# Editing an antibody against a Balneolaceae phosphoribosyltransferase domain

The target, a phosphoribosyltransferase domain-containing protein from Balneolaceae, possibly one domain of it: MMILLDSKHMHRTIKRMSYQILEEAGDSSVCLVGINSRGFALAGILKESLDEVMPNPADIYQFREKSDETILFRNPPSESQILVIVDDVIFSGETMFNCFQKIPELFLYQKICVTVLADRGHRKFPILAGIVGLHVPTKLNEHVELLLDGNKPGQLVLIKR

The starting antibody Fv: VH: QVQLVQSGAEVKKPGSSVKVSCKASGGFSGEYVVSWVRQAPGQGLEWMGGIIILVGKPNYAQKFQGRVTITADESSAYMELSSLRSEDTAVYYCATGNFGISPNILLYWGQGTLVTVSS VL: DIQMTQSPSTLSASVGDRVTITCRASQNIRKFLAWYQQKPGKAPNLLIYKASNLHTGVPSRFSGSGSGTEFTLTISSLQPDDLATYYCQQYAYNVTFGQGTKVEVK

Computed backbone of the complex, before any changes:
């Protein structure tokens, strides 16, 4: 197991990513959708950073890939919002595809940003993440994982299997 | 940056359908949005709808709802217009954007496909 | 459902003239307006997005301004290459185009 980002460097990386989101938003509000538990934990830290400087709090929601539950958005989609999809690691893009399938009215958002802590580069579903913490081209026997400390991001690690 | 190549001109009879294709030279990435815009002779631009490549979800202009079908695969997008009338004679353009900029901006345009509807 | 109205429908100007085209939206679209240039026999090309942002490669003589319901495309010094029809497009609520403004160079 190799540490790619310890807790300190990971929080600095997440802070940078939050300022990239702020730049993309401009005058618009932000709607965050975190994928599963790790994506949601990352989205939570991004929200904390954004809320420090934005006039309106960012909305935050969770997509659970293994659940039939519909995401209940508090605000309807509009061109006054950017949609930010957050995951810890993008690999084939399949989880991202499934998340997008569950979000209504994608054409109504001002823009849609794909935001990941790590990009492994092994696309089955071709999509470019717009905001990336770390590019980590991996071999097929390698796995990148965000380790959680409770409900909060801890470390980013590389694991050979 | 993106080059879009459309299928060739077509002559159709009233009541038939036409399917126009639009191919990206390097294929489509999931963040791409392909829109279809038509222009009747001597007239302005008219948006017909678009599709987000990643999810294959189309969005149609109200005027064309029920007559237009927009689809896509890895390298191509398609627009099918049914129940053709002479008023549908136009140049049909595909145009692509990137939903990271906006789902609705038309950055790169195909060359256009003339569809002529006549008896 | 948003109507976009351009004026004038046609204009004729000399090389070097300042040219102004206006576009009015039937309801508030904030800054979500784009301008396109279409030369005779060609597909349109994006000039400006978000009311005032020049697209990459567009000459600096083109500028855009406005917000809400009133928008302007300006060509500071008309060139022969600017013979085209210009379209505004809102993207706040789906897509609608203005009817176009044909610019003729004297």
């Amino acid at each position: 197991m190799m540490i790619l980002l310890d807790s300190k460097h990971m929080h600095r990386t997440i802070k940078r990513m939050s300022y990239q989101i702020l730049e993309e938003a401009g005058d618009s509000s932000v709607c965050l959708v975190g994928i599963n538990s790790r994506g949601f934990a990352l989205a939570g830290i991004l929200k904390e950073s954004l809320d420090e400087v934005m006039p309106n709090p960012a909305d935050i929601y969770q997509f659970r890939e293994k659940s039939d539950e519909t995401i209940l958005f508090r605000n309807p989609p509009s061109e006054s919002q950017i949609l930010v999809i957050v995951d810890d690691v993008i690999f084939s893009g399949e989880t991202m595809f499934n998340c997008f399938q569950k979000i209504p009215e994608l054409f109504l958002y001002q823009k849609i940003c794909v935001t990941v802590l790590a990009d492994r580069g092994h696309r089955k579903f071709p999509i470019l993440a717009g905001i990336v913490g770390l590019h980590v081209p991996t071999k097929l026997n390698e796995h990148v994982e965000l380790l959680l400390d409770g409900n909060k991001p801890g470390q980013l690690v590389l694991i050979k299997r | 940056q993106v080059q879009l190549v459309q299928s060739g001109a077509e002559v159709k009879k009233p009541g038939s359908s036409v399917k126009v294709s639009c191919k990206a030279s390097g294929g489509f990435s999931g963040e791409y949005v392909v829109s279809w815009v038509r222009q009747a002779p001597g007239q302005g631009l008219e948006w017909m709808g678009g599709i987000i490549i990643l999810v294959g979800k189309p969005n149609y202009a109200q005027k064309f709802q029920g007559r237009v079908t927009i689809t896509a695969d890895e390298s191509s997008a398609y627009m099918e217009l049914s129940s053709l009338r002479s008023e549908d004679t136009a140049v049909y353009y595909c145009a692509t954007g990137n939903f990271g900029i906006s789902p609705n901006i038309l950055l790169y345009w195909g060359q256009g496909t003339l569809v002529t509807v006549s008896s | 459902d948003i109507q976009m109205t351009q004026s004038p429908s046609t204009l004729s100007a000399s090389v070097g003239d300042r040219v102004t085209i206006t576009c009015r939206a039937s309801q508030n679209i904030r800054k979500f307006l784009a301008w396109y240039q279409q030369k005779p026999g060609k597909a349109p090309n994006l000039l400006i997005y978000k009311a005032s942002n020049l697209h990459t490669g567009v000459p600096s003589r083109f500028s855009g301004s406005g917000s809400g319901t009133e928008f302007t495309l300006t060509i500071s010094s008309l060139q022969p290459d600017d013979l085209a029809t210009y379209y505004c497009q809102q993207y706040a609520y789906n897509v609608t185009f203005g009817q176009g403004t044909k610019v003729e160079v004297k």

The site includes the target's helical residues F97, F100, L106 and F107, a strand at I112, and a loop from P126 to L128. The heavy chain covers most of this largely hydrophobic surface, while the light chain sits by target E79, S80 and Q110. Antibody residues are marked heavy or light and numbered sequentially along each chain. Every structure and binding outcome here is computed, and none is measured.

## The heavy-chain loops on the hydrophobic surface

What does heavy F99I do in CDR-H3? The design is predicted to bind more weakly than the start. The phenylalanine rests against target F100 and I112 and shares a backbone hydrogen bond with I112. With isoleucine, the model cannot place the antibody reliably, perhaps because a short, branched side chain fills that space less well.

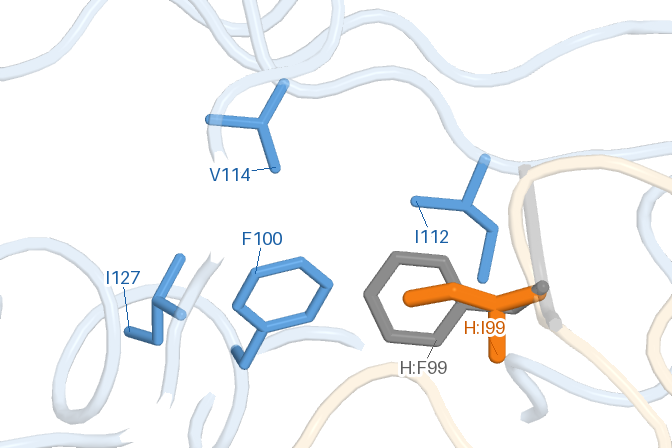
Heavy F99I near target F100 and I112, with the old side chain gray, the new one orange and target residues blue. Throughout, dashed lines are the polar contacts of just the one model drawn; only those that persist from model to model count as bonds in the text.

How about heavy F28Y, S29W and P103K together? Predicted affinity is far lower. In CDR-H1, F28 and S29 only graze the target's P126 loop, while P103 in CDR-H3 lies against target F107. No dependable arrangement emerges afterward. Added bulk or a charge beside that ring could be responsible, and the start remains the running best.

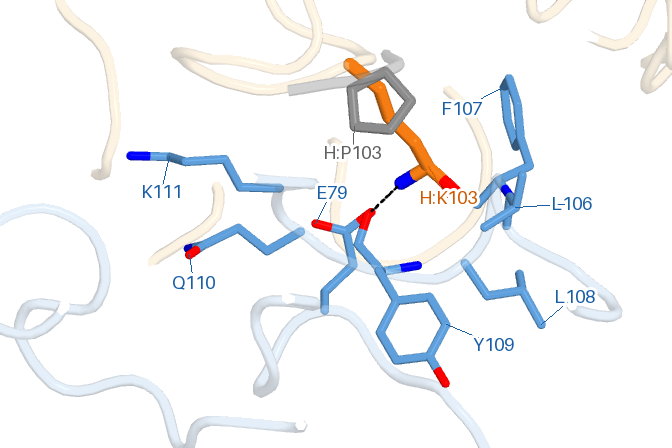
Heavy P103K beside target F107, Y109 and Q110.

What follows from heavy S29A, V33N and L54I? The design is much less likely to bind, by the model, and its position is uncertain. Heavy S29 makes little contact, but V33 meets target F107, and L54 in CDR-H2 nestles among target F97, F100 and I127. Making one hydrophobic contact polar while reshaping another may spoil the fit.

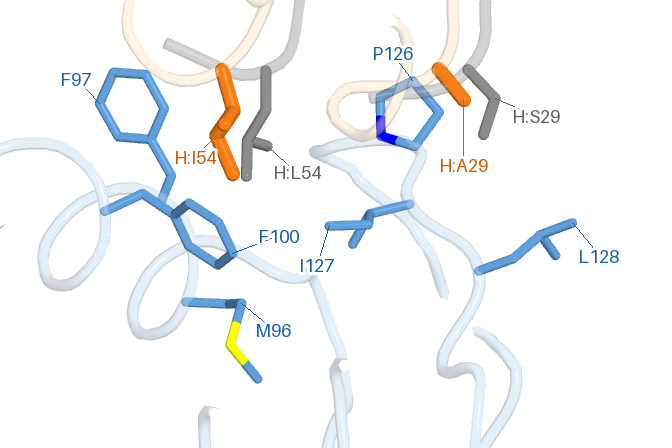
Heavy L54I and S29A, overlaid on the earlier pose, near target F97, F100, P126 and I127.

And heavy E31N, G100F and P103L? Predicted affinity increases, making this the running best. Heavy N31 keeps the hydrogen bond to target L128's backbone and now packs against that residue too. Where glycine offered almost nothing, heavy F100 spreads over target I112 to V114 and L128 to G130. Heavy L103 retains target F107, adds Y109 and I112, and bonds backbone to backbone with Q110, plausibly using the amide hydrogen that proline lacks.

Heavy N104 loses its bond to target F107, and light F32 leaves target E79. The broader packing probably outweighs these losses, though no single edit can take the credit.

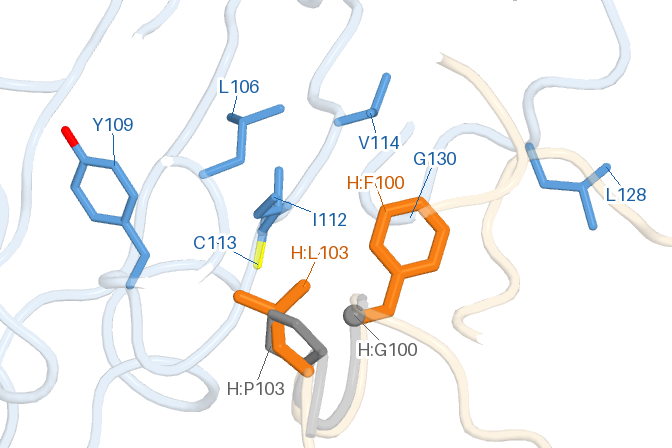
Heavy P103L and G100F with target Y109, I112, C113, V114 and L128.

Where do heavy I52M, F99I and F100M lead? To much lower predicted affinity than the running best. Heavy M52 keeps target L106 and F107 and adds I112. However, I99 loses target F100 while holding I112, and M100 retains only target G130. Heavy L103 also trades target Y109 for K111. Removing both aromatic rings is a likely cause.

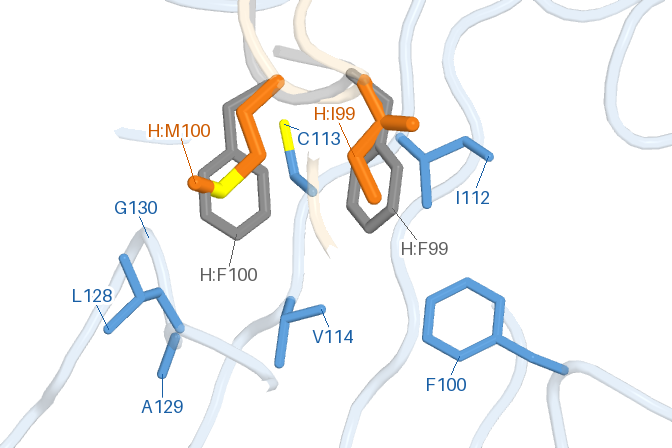
Heavy F100M and F99I beside target F100, I112 and G130.

## CDR-H2 and the light-chain edge

Does heavy I51L make a difference? Predicted affinity is essentially unchanged, and the edit is not kept. Isoleucine and leucine both just brush target F107, so rearranging this side chain's branches changes little at the interface.

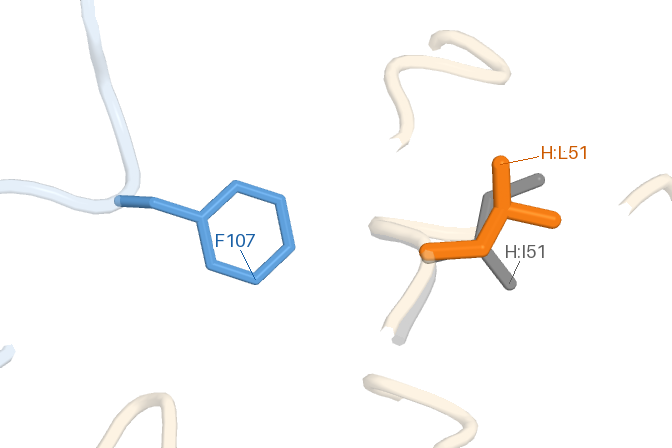
Heavy I51L near target F107.

What happens with light A92P in CDR-L3? The design is predicted to bind far more weakly. Alanine has only a glancing contact with target E79, yet proline leaves the model without a trustworthy complex. The contacts do not explain this, although proline's constrained backbone might distort the loop.

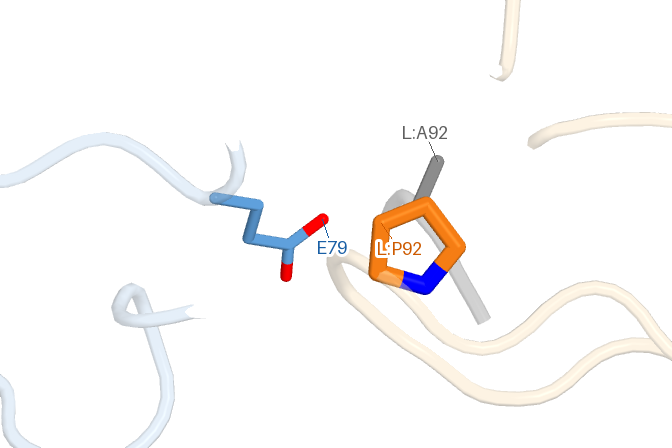
Light A92P, overlaid on the earlier pose, near target E79.

How do heavy I52T, L54V and N59T fare? Predicted affinity decreases sharply. Before the edits, heavy I52 and N59 lean on target F107, I52 also meets L106, and heavy L54 reaches target F97, F100 and I127. Afterward the antibody has no settled position. All the replacements branch close to the backbone, and the shorter ones at 52 and 54 may leave hydrophobic surface uncovered.

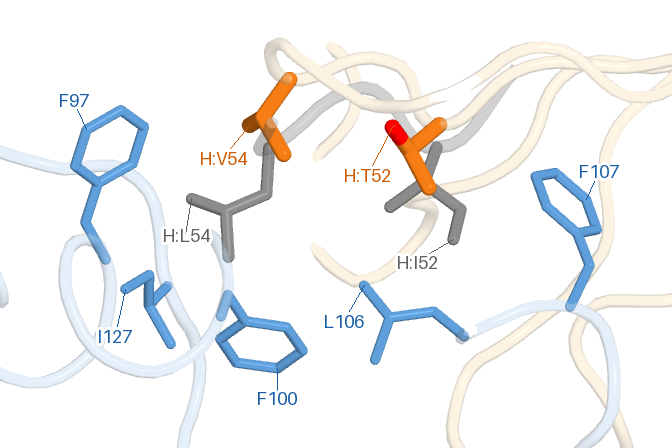
Heavy L54V and I52T, overlaid on the earlier pose, with target F97, F100, L106 and F107.

What about heavy P58T? This design is predicted to bind more tightly and becomes the running best. Proline and threonine alike scarcely reach target F107, so direct contact does not account for the gain. Releasing proline's constraint may help neighboring heavy K57 and N59 settle against the target.

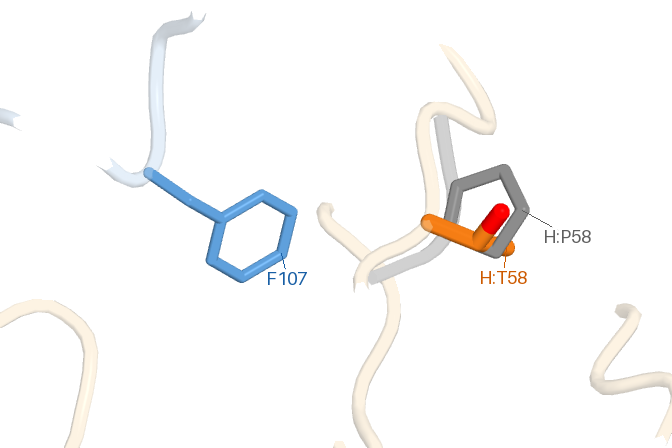
Heavy P58T near target F107.

## CDR-H3 along the target strand

What does the extra hydroxyl of heavy F100Y bring? Predicted affinity stays about level, so phenylalanine is retained. In the running best, its ring lies on target C113 and G130. Tyrosine instead packs against target L128 and bonds to its backbone, while heavy L54 gains target P126. Meanwhile heavy G30 loses its bond to P126 and heavy N31 lets go of L128, so gains and losses may cancel.

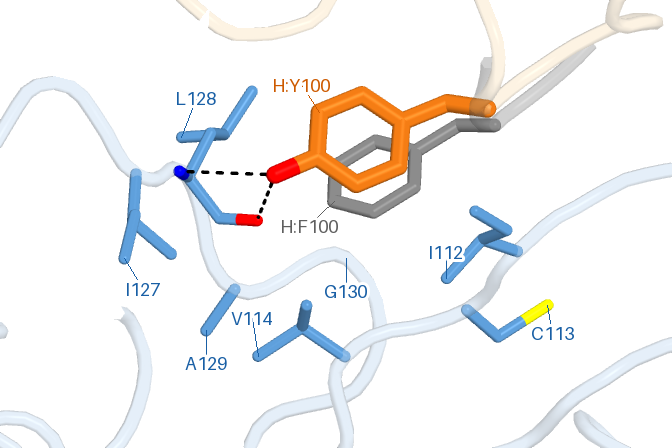
Heavy F100Y with target C113, L128 and G130.

How does the model respond to heavy N31V and L103T with light F32L? It finds the design much less likely to bind. Valine cannot make asparagine's side-chain hydrogen bond, and the link to target L128 goes, along with heavy G30's bond to target P126. Heavy T103 keeps target Q110 and I112 and bonds to Y109's backbone, but no longer packs against F107 or Y109. Light L32 adds target E79 and heavy L54 adds P126, apparently too little compensation.

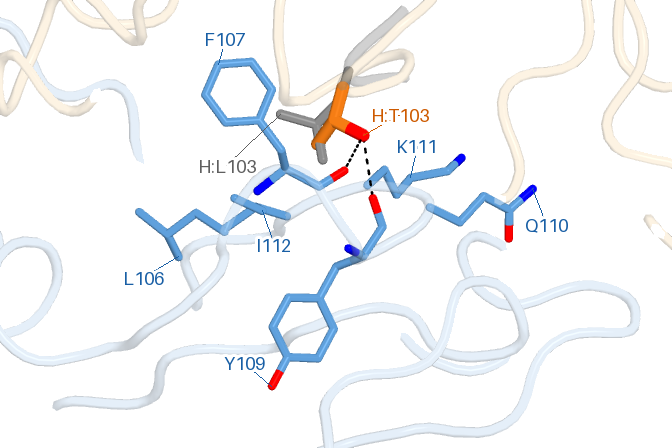
Heavy L103T among target F107, Y109, Q110 and I112.

What if the only edit is heavy L103E? Predicted affinity is far lower. Leucine sits among target F107, Y109 and I112, whereas glutamate yields no reliable placement. Burying a charged group among those side chains would probably cost favorable interactions with water and return little.

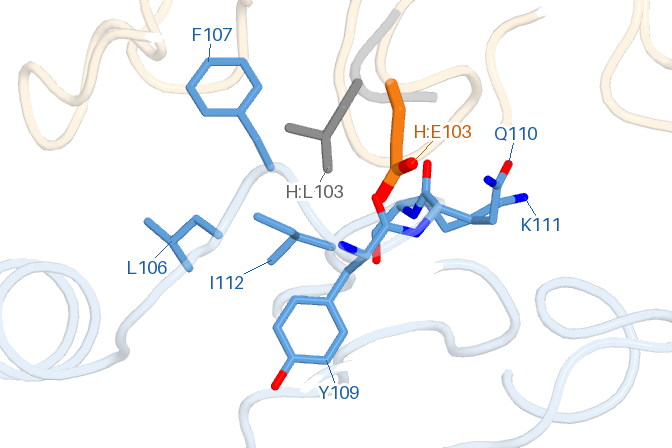
Heavy L103E, overlaid on the earlier pose, among target F107, Y109 and I112.

And heavy F99L alone? The design is predicted to bind much more weakly. Leucine preserves the contacts with target F100 and I112, including the backbone bond. Elsewhere, heavy N31 loses target L128 and heavy L103 loses Y109, although heavy L54 gains P126. Taken with F99I, this suggests that the ring supplies a shape that aliphatic side chains cannot match, perhaps positioning the surrounding loops.

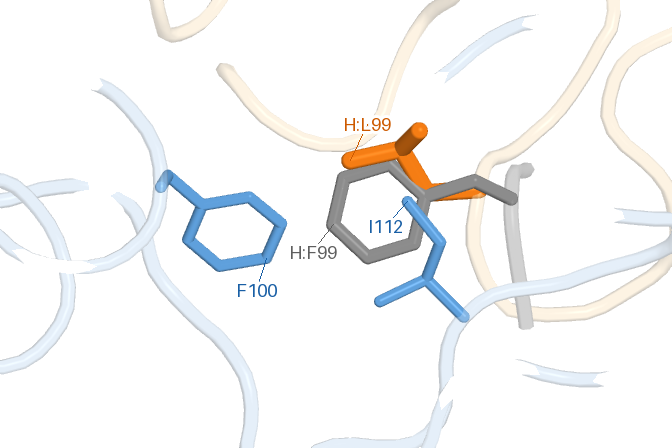
Heavy F99L against target F100 and I112.

## Around target F97, F107 and Q110

What comes of heavy V55H and F99S with light Y93A? Predicted affinity drops steeply, and the model cannot settle on a complex. In the running best, heavy V55 touches target F97, F100 and Q101, heavy F99 meets target F100 and I112, and light Y93 rests on target E79. Losing the ring at 99 could suffice, but the other edits also change contacting side chains.

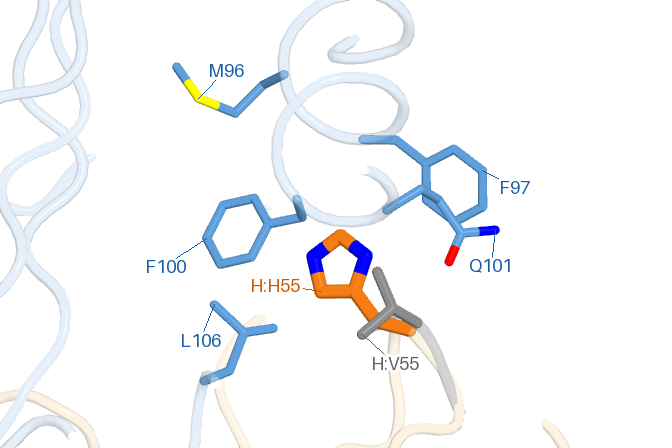
Heavy V55H, overlaid on the earlier pose, near target F97, F100 and Q101.

How do heavy V33L, L54D and N104L compare? By the model, binding is far less likely, with no clear bound arrangement. Heavy V33 originally packs against target F107, which heavy N104 only skims. Putting aspartate where heavy L54 meets target F97, F100 and I127 is the most obvious chemical mismatch, though its effect is not isolated.

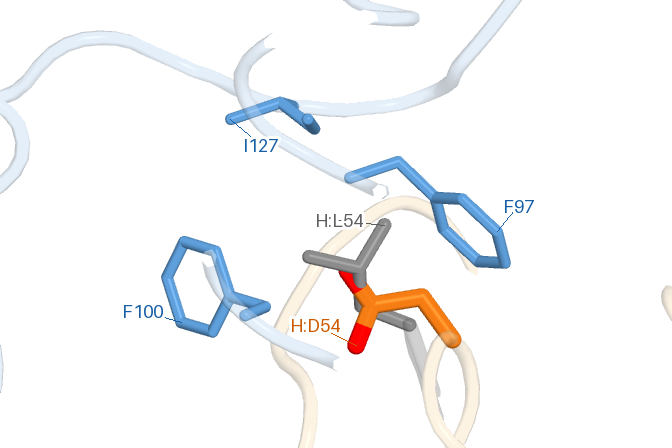
Heavy L54D, overlaid on the earlier pose, among target F97, F100 and I127.

What does heavy N104R change? Predicted affinity is higher, and the edit joins the running best. Asparagine hardly reaches target F107, but arginine hydrogen-bonds to the backbone of F107, L108 and Y109. Its length and donor-rich tip seem well suited to the carbonyl oxygens exposed where a helix ends.

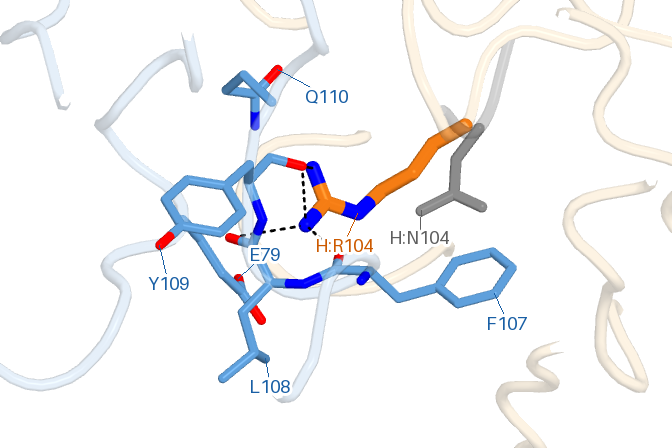
Heavy N104R beside target F107, L108 and Y109.

What is the effect of heavy I51W, F100L and S102H? The design is predicted to bind far more weakly. Heavy W51 has no consistent target contact where isoleucine grazed F107. Heavy L100 meets target L128 in place of the ring's E24, C113 and G130. Heavy H102, replacing a serine on the fringe, bonds to target E79 and packs against E79 and Q110.

Heavy W47 and R104 also gain packing with target F107, and light F32 replaces light Y93 at E79. These additions may fail to offset the missing ring or the bulk at 51.

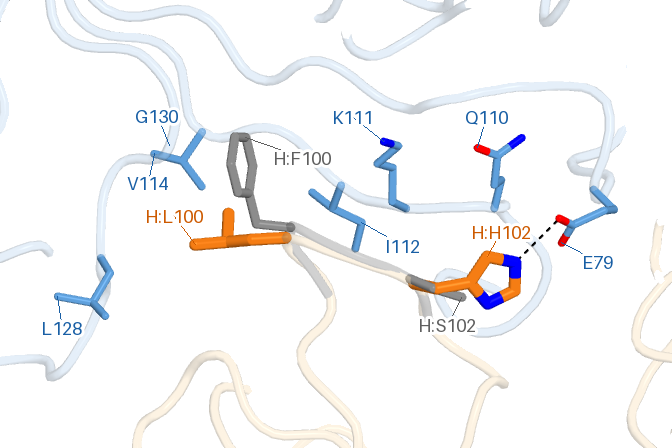
Heavy F100L and S102H with target E79, Q110, L128 and G130.

## What this target wants from a binder

The best design carries heavy E31N, P58T, G100F, P103L and N104R. Its predicted affinity is far higher than the start's, and its interface is modelled with confidence.

Its sequence: VH: QVQLVQSGAEVKKPGSSVKVSCKASGGFSGNYVVSWVRQAPGQGLEWMGGIIILVGKTNYAQKFQGRVTITADESSAYMELSSLRSEDTAVYYCATGNFFISLRILLYWGQGTLVTVSS VL: DIQMTQSPSTLSASVGDRVTITCRASQNIRKFLAWYQQKPGKAPNLLIYKASNLHTGVPSRFSGSGSGTEFTLTISSLQPDDLATYYCQQYAYNVTFGQGTKVEVK

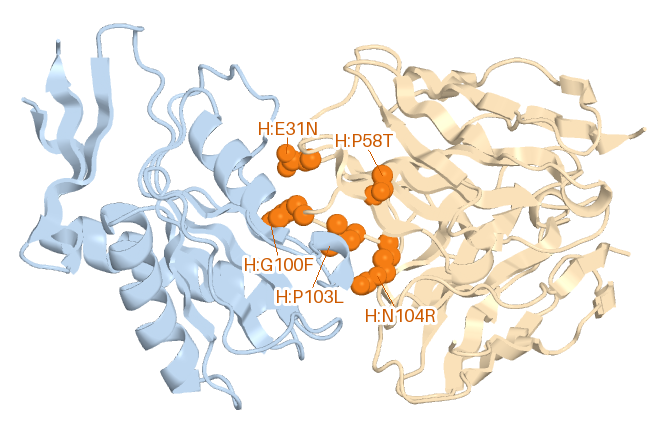
The final complex, with the target pale blue, the antibody pale orange and side chains that differ from the start as orange spheres.

The predictions favor a hydrophobic center built on CDR-H3. That means phenylalanine at heavy 99 against target F100 and I112, phenylalanine or tyrosine at heavy 100, and leucine at heavy 103 among target F107, Y109 and I112. Nonpolar heavy V33, I52, L54 and V55 cover the adjoining helical surface, although the evidence for them comes only from combined edits.

Around that center, the favored design bonds to the target's backbone. Heavy S29, G30 and N31 hold the loop from P126 to L128, heavy K57 reaches target F100, Q101 and I103, and a long donor, arginine, at heavy 104 engages target F107 to Y109. Threonine is preferred over proline at heavy 58, possibly for indirect reasons. The light chain supports the edge at target D27, E79 and Q110.

The predictions argue against aliphatic replacements at heavy 99, a charge at heavy 103 and proline at light 92. Less directly, they discourage losing the ring at heavy 100 or making CDR-H2's hydrophobic contacts smaller or more polar. New contacts at the rim do not guarantee higher predicted affinity, so preserving the central packing comes first.